# Mutating a minibinder against a Streptomyces DUF3515 protein

The target is a DUF3515 family protein from Streptomyces.

Target sequence: MAVPSPDAEVAGYCKALHRELPAKVMDDVARRDTSPDSAYTAAWGDPAIVLRCGIERPAEVLDPQNNAAEVNGVGWVVDDRGDDGIRFISRYREAYVELLVPASYHPDASILVDFAKPVEKTIPKTVDD

Starting binder: MKLKDKIRLYAGKKLLFEIEFYDDKVIIKILKKEGEGYKFSFSKNDETAEIIKKAREEYLKNQ

The predicted pose of the binder on its target:
Amino acid sequence: MAVPSPDAEVAGYCKALHRELPAKVMDDVARRDTSPDSAYTAAWGDPAIVLRCGIERPAEVLDPQNNAAEVNGVGWVVDDRGDDGIRFISRYREAYVELLVPASYHPDASILVDFAKPVEKTIPKTVDD
Amino acid sequence: MKLKDKIRLYAGKKLLFEIEFYDDKVIIKILKKEGEGYKFSFSKNDETAEIIKKAREEYLKNQ
């Protein structure tokens, strides 16, 4: 799996986020190891729900027509990829967090409830995307 | 009744759905152009994914 290579400031935010990530998501999908092991990645379940922190700014955050979600004050672009699942990318924060959820979970934005507090606590808001 | 979680879903900049989770119920507001939309209330006993699915089905029936 591709591991992000953030600069020192973003790396600090991502390491803090990593420490706050939940042991399970969607009520009962348990955390699992990643390969390679990294402070910038996390995973849950099989098939894996994958989080990457500190990715470079994706083109999707620039497109004003993309679907979006706001969950407990934390904003995300919603990139629905059909059979490839849903890709969520955080918005208006100092680091980009990507969450990729396989289609087999029949995902929607409600999974982001599990990530709202961790992101809010660790990655400062910004007015820029 | 205490608000636990709130989800807002957008198409671009247009707010389409607002979902409020309470201790004992879920309220889903499906917003229409220029005003009032559909509002649905569901028991907290249902799973969140099933609640969203039911709300979407109700929305489609009323188009």
């Amino acid at each position: 799996m591709a591991v992000p290579s953030p600069d020192a400031e973003v790396a600090g935010y991502c390491k803090a986020l990593h420490r706050e990530l939940p042991a399970k998501v969607m009520d009962d999908v348990a955390r699992r190891d990643t390969s390679p092991d990294s402070a910038y990645t996390a995973a849950w379940g099989d098939p894996a729900i994958v989080l990457r922190c500190g990715i470079e700014r994706p083109a999707e955050v620039l497109d004003p027509q993309n679907n979006a979600a706001e969950v407990n004050g934390v904003g995300w672009v919603v990139d629905d990829r059909g059979d490839d699942g849903i890709r969520f990318i955080s918005r208006y924060r100092e680091a980009y967090v990507e969450l990729l959820v396989p289609a087999s979970y029949h995902p929607d934005a409600s999974i982001l409830v599990d990530f709202a507090k961790p992101v809010e606590k660790t990655i400062p808001k910004t007015v820029d995307d | 009744m205490k608000l636990k979680d709130k989800i807002r879903l957008y198409a671009g900049k247009k707010l389409l759905f607002e979902i409020e989770f309470y201790d004992d119920k879920v309220i889903i507001k499906i917003l229409k152009k220029e005003g009032e939309g559909y509002k649905f209330s569901f028991s907290k006993n249902d799973e969140t994914a099933e609640i969203i699915k039911k709300a979407r089905e109700e929305y489609l029936k009323n188009q």

All structures and binding outcomes here are computed, not measured.

## 1. K13P

What K13P does to predicted binding is leave it about as is. The binder's loop lysine only grazes target P64, and proline just as lightly brushes P64 and Q65. The starting design remains the template, the best so far and the base for the next mutant.

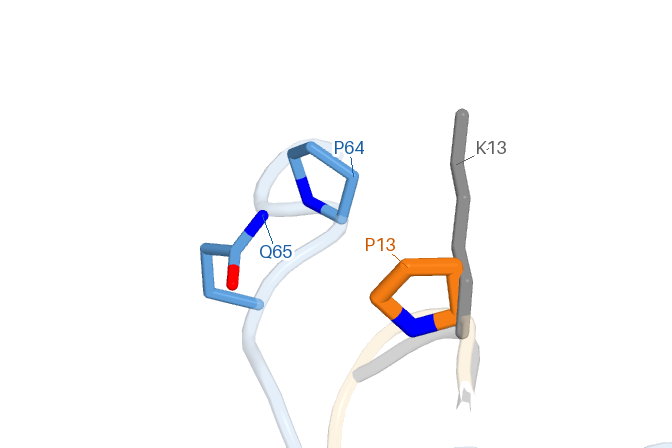
K13P beside target P64 and Q65, with the old side chain gray, the new one orange and target residues blue. Dashes in these pictures mark polar contacts in a single prediction; a bond that most other predictions lack is treated as absent in the text.

## 2. D5R and I52M

My prediction is that D5R with I52M weakens binding. In the template, D5 on the binder's first strand hydrogen-bonds to target N72 and rests against V113, while I52 on its helix meets target D108. The mutant has no reliable pose, so either longer side chain could be responsible. The template stays.

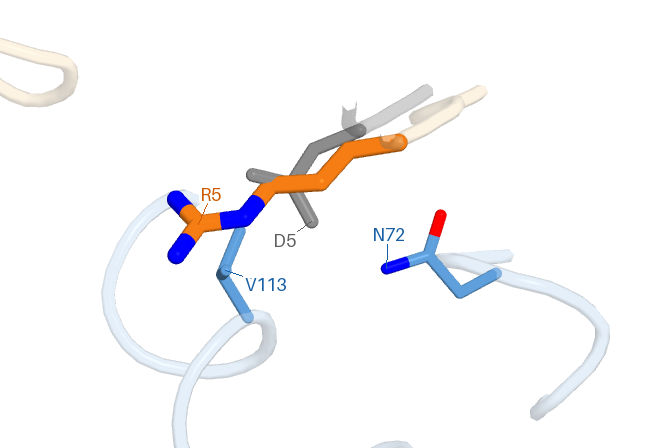
D5R with target N72 and V113.

## 3. L9F and Y10D

The L9F, Y10D mutant is expected to bind far worse and is dropped. Binder L9 sits against target A69, and Y10 both pairs backbones with target A68 and covers its side chain. Aspartate is a poor strand former and offers little nonpolar surface, which may matter, but the mutant's placement is too uncertain to tell.

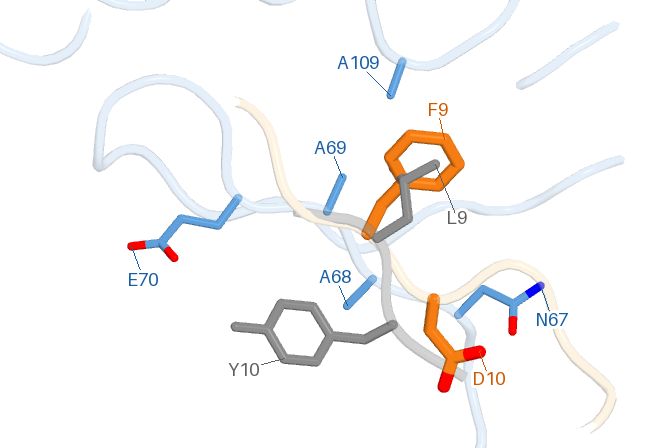
Y10D and L9F laid onto the earlier pose, near target N67 to E70 and A109.

## 4. L9F, K14P and K44N

Our model estimates that L9F, K14P and K44N together diminish binding, so the template holds. Neither lysine has a steady target contact, and again no convincing pose emerges. Phenylalanine may be too bulky beside target A69, though a proline in the binder's second strand could also disturb the fold.

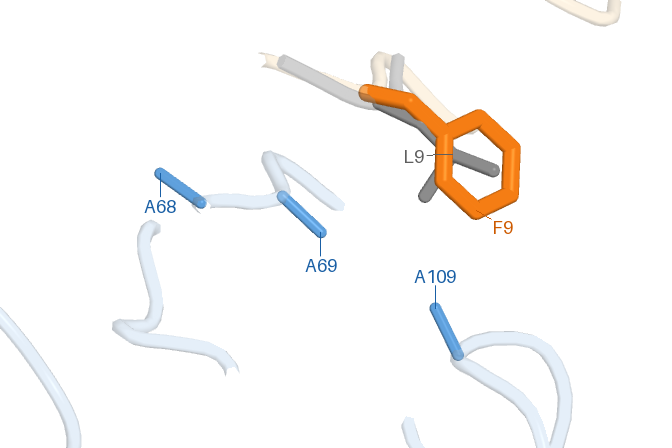
L9F near target A68, A69 and A109.

## 5. D5S and I7K

For D5S plus I7K, the forecast is much looser binding, with no dependable pose. Binder I7 nestles among target V71, A109, S110 and V113, a mostly nonpolar patch where burying a charge should be costly. Serine may also fall short of D5's hydrogen bond to target N72. Neither is kept.

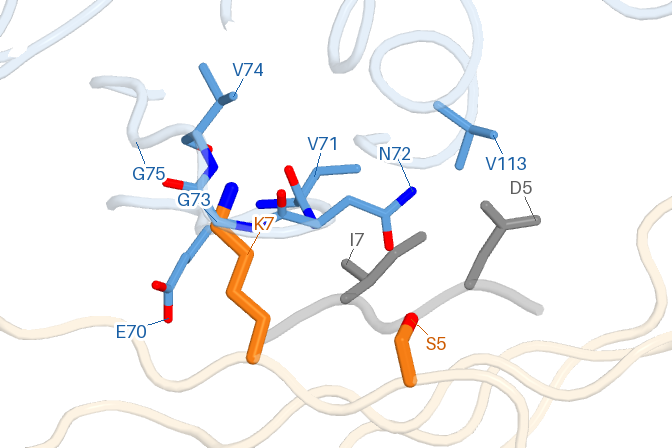
I7K and D5S laid onto the earlier pose, near target E70 to G75 and V113.

## 6. K13R and A49V

With K13R and A49V in place, the target is predicted to be engaged about as well as by the template, which stays. Arginine skims target P64 just as lysine does. On the binder's helix, valine adds a faint touch of target H106 to alanine's faint touch of D108.

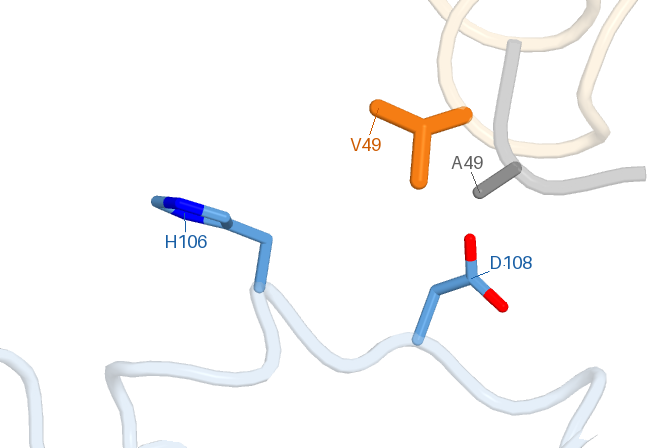
A49V beside target H106 and D108.

## 7. D5T, R8H and G12L

What D5T, R8H and G12L do to modelled binding is weaken it sharply. Binder R8 pairs backbones with target E70 and forms a salt bridge to it, which the shorter, mostly neutral histidine is unlikely to match. Binder G12 makes a backbone bond to target N66, perhaps helped by glycine's flexibility. Without a trustworthy pose the blame can't be divided, and all are discarded.

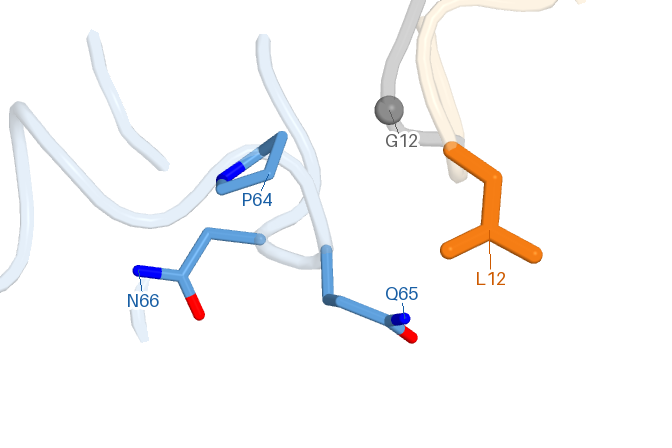
G12L near target P64, Q65 and N66.

## 8. L9Q and N62L

My prediction is that L9Q with N62L strengthens binding. Glutamine trades leucine's packing on target A69 for glancing contact with A68, A69 and A109, and binder position 62 has no steady contact either way. Binder I52 gains target S110 while I7 loses A109. These shifts don't clearly explain the gain, but the pair becomes the new template.

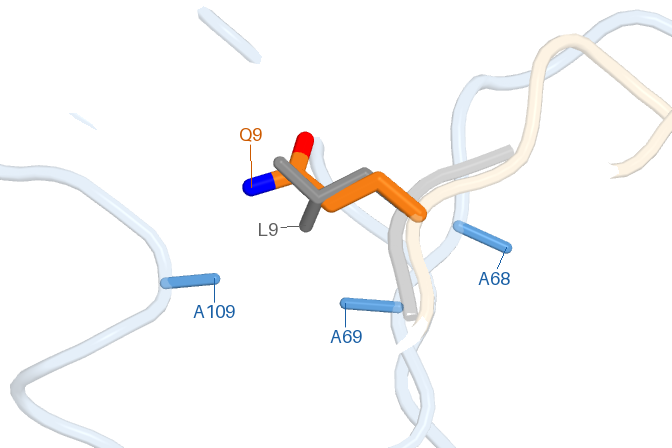
L9Q beside target A68, A69 and A109.

## 9. I51A

The I51A mutant is predicted to bind better and takes over as template. Neither side chain at this helix position holds a contact with the target, but the neighboring binder I52 now reaches target A109. Removing bulk may let the helix settle more snugly.

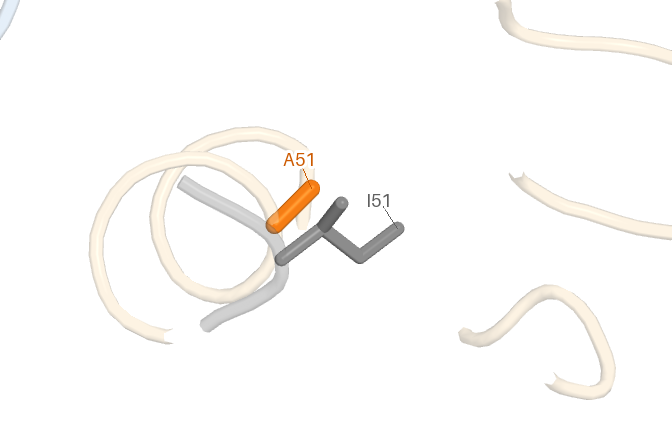
I51A, with no target residue close enough to draw.

## 10. K4S and R8K

Our model estimates that K4S with R8K greatly diminishes binding, so the template stands. Binder position 4 only grazes target N72 either way. K8 keeps the backbone pairing with target E70 but loses the salt bridge, suggesting that positive charge can't replace arginine's reach and forked tip. Binder I52 also slips off target A109 and S110, while I7 regains A109.

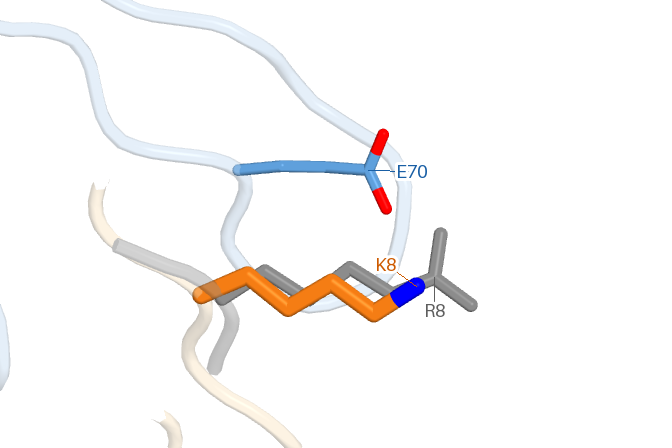
R8K opposite target E70.

## 11. K6V and R8I

For K6V plus R8I, the forecast is far looser binding and no credible pose. Binder K6 bonds to target N72 through its backbone, which valine could do in principle. Isoleucine, however, cannot form a salt bridge with target E70, making R8I the likelier culprit. Both are left behind.

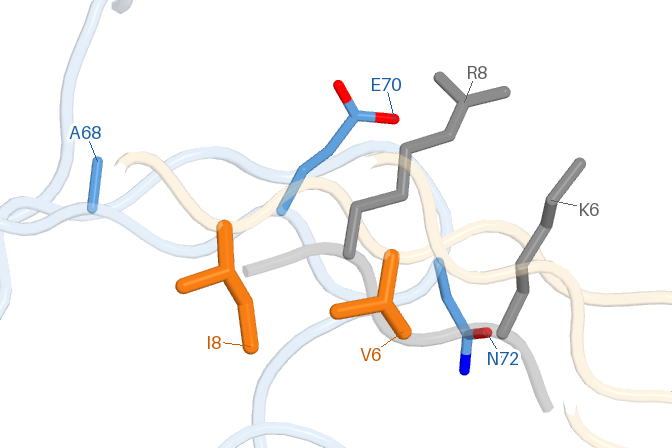
R8I and K6V laid onto the earlier pose, near target A68, E70 and N72.

## 12. E34D, E47S and T48A

With E34D, E47S and T48A in place, the target is predicted to be engaged better, and this becomes the template. Binder loop positions 34 and 47 make no steady contact before or after. T48 has by now lost its initial contact with target S110, and alanine restores it, perhaps because a small side chain lets the helices approach. Binder I7 swaps target S110 for V113, which D5 leaves. No mutation can be credited alone.

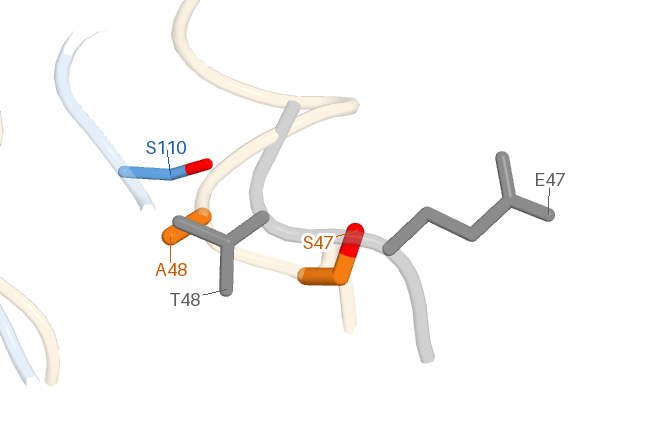
T48A and E47S near target S110.

## 13. D5N and A49S

What D5N and A49S do to predicted binding is strengthen it, and both are carried forward. N5 keeps the hydrogen bond to target N72 and shifts its packing from N72 to V113, which binder I7 gives up. A neutral amide may suit that valine better than a charge does. S49 replaces alanine's light touch on target D108 and S110 with a hydrogen bond to D108. Either change could be helping.

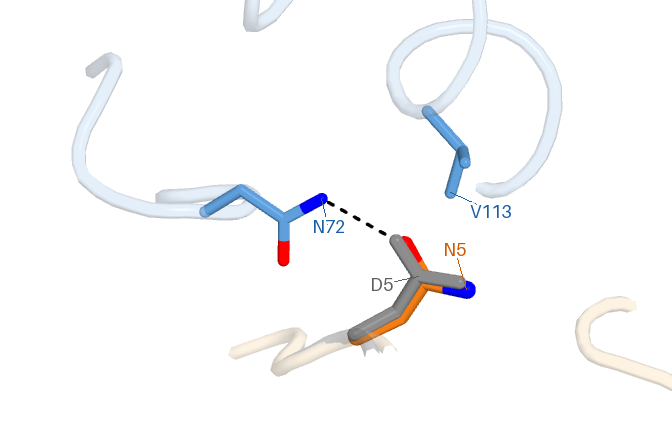
D5N with target N72 and V113.

## 14. K6D

My prediction is that K6D weakens binding severely, and it is rejected. The mutant has no reliable pose, although K6's bonds to target N72 use only its backbone. Aspartate may destabilize the strand that presents them, or bring unwelcome negative charge toward target E70.

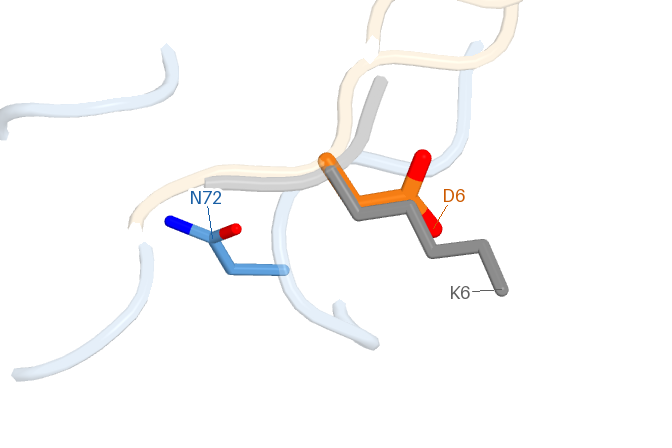
K6D near target N72.

## 15. K13P and S41T

The K13P, S41T mutant is expected to bind far worse, so the template stays. Proline loses the faint contact with target P64, position 41 on the binder's fourth strand has no steady contact, and binder A48 leaves target S110. K13P alone looked harmless in the starting design, so S41T or the changed background may matter. The contacts explain little.

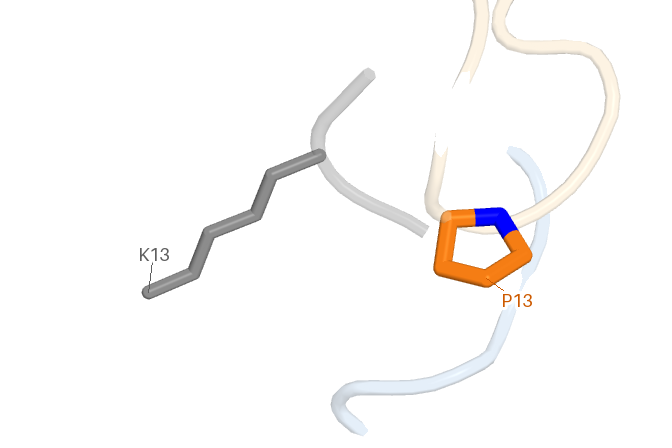
K13P, with the old binder laid onto the new pose and no target residue close enough to draw.

## 16. K4L, K13P and I28A

Our model estimates that K4L, K13P and I28A greatly diminish binding, and none is kept. Light contacts with target N72 and P64 vanish. Binder I7 and Q9 gain packing, but Y10 stops covering target A68, G12 loses its backbone bond to N66, and A48 leaves S110. I28 has no steady target contact, so shrinking it may loosen the binder's own fold.

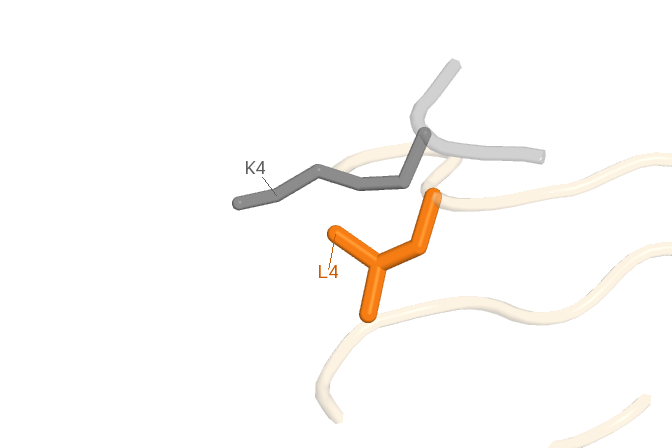
K4L, with no target residue close enough to draw.

## 17. K13P, K29Y and D46M

For K13P, K29Y and D46M, the forecast is looser binding, and the template holds. Proline brushes target P64 and Q65, as in the first mutant, while binder positions 29 and 46 make no lasting contact. Nothing at the interface accounts for the drop.

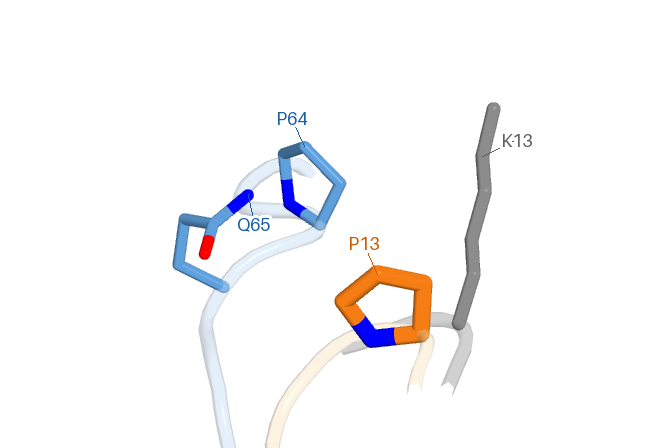
K13P beside target P64 and Q65.

## 18. E20N and N45D

With E20N and N45D in place, the target is predicted to be engaged about as well as before. Neither position, one on the binder's second strand and one in a loop, steadily touches the target before or after. The template is unchanged.

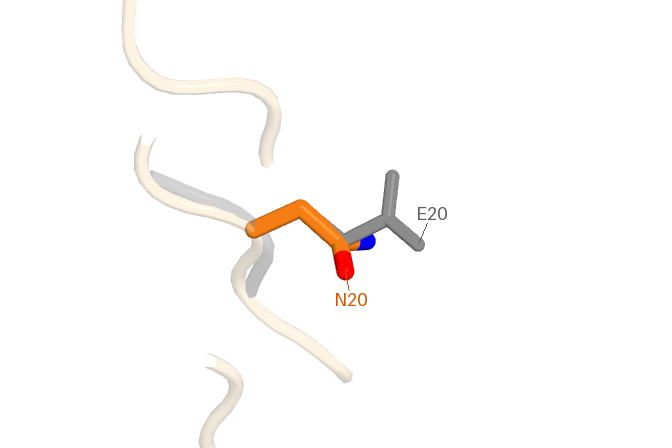
E20N, with no target residue close enough to draw.

## The final design

Mutant 13 is the best overall, carrying D5N, L9Q, E34D, E47S, T48A, A49S, I51A and N62L. Its modelled interface is confident, and it is predicted to bind far better than the starting design.

Final binder: MKLKNKIRQYAGKKLLFEIEFYDDKVIIKILKKDGEGYKFSFSKNDSASEAIKKAREEYLKLQ

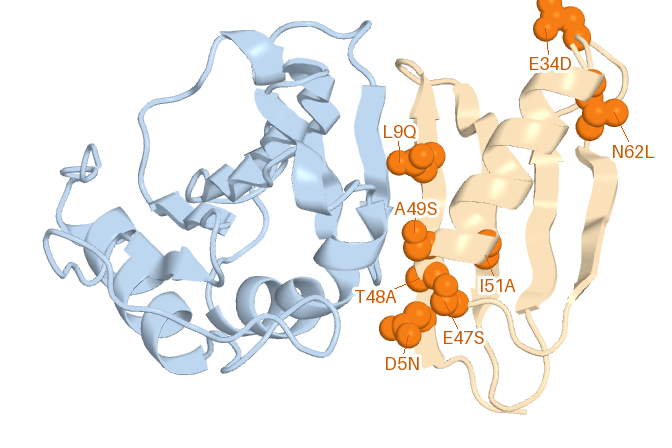
The final complex, with the target pale blue, the binder pale orange and side chains changed from the start as orange spheres.

## What this target wants

The predictions favor a binder strand that pairs with the target's strand, with backbone bonds from K6, R8, Y10 and G12 to target N72, E70, A68 and N66. Along it, they favor arginine at 8 for the E70 salt bridge, a nonpolar side chain at 7 against V71, tyrosine at 10 over A68, and a small hydrogen-bonding residue such as asparagine at 5.

On the binder's helix, they favor alanine at 48 against target S110, serine at 49 bonding to D108, a small residue at 51, and isoleucine at 52 across target D108 to S110.

The clearest thing to avoid is aspartate at binder position 6. Replacing R8, even with lysine, also looks costly, as do lysine at 7, phenylalanine at 9, aspartate at 10 and leucine at 12, though these appear only alongside other mutations.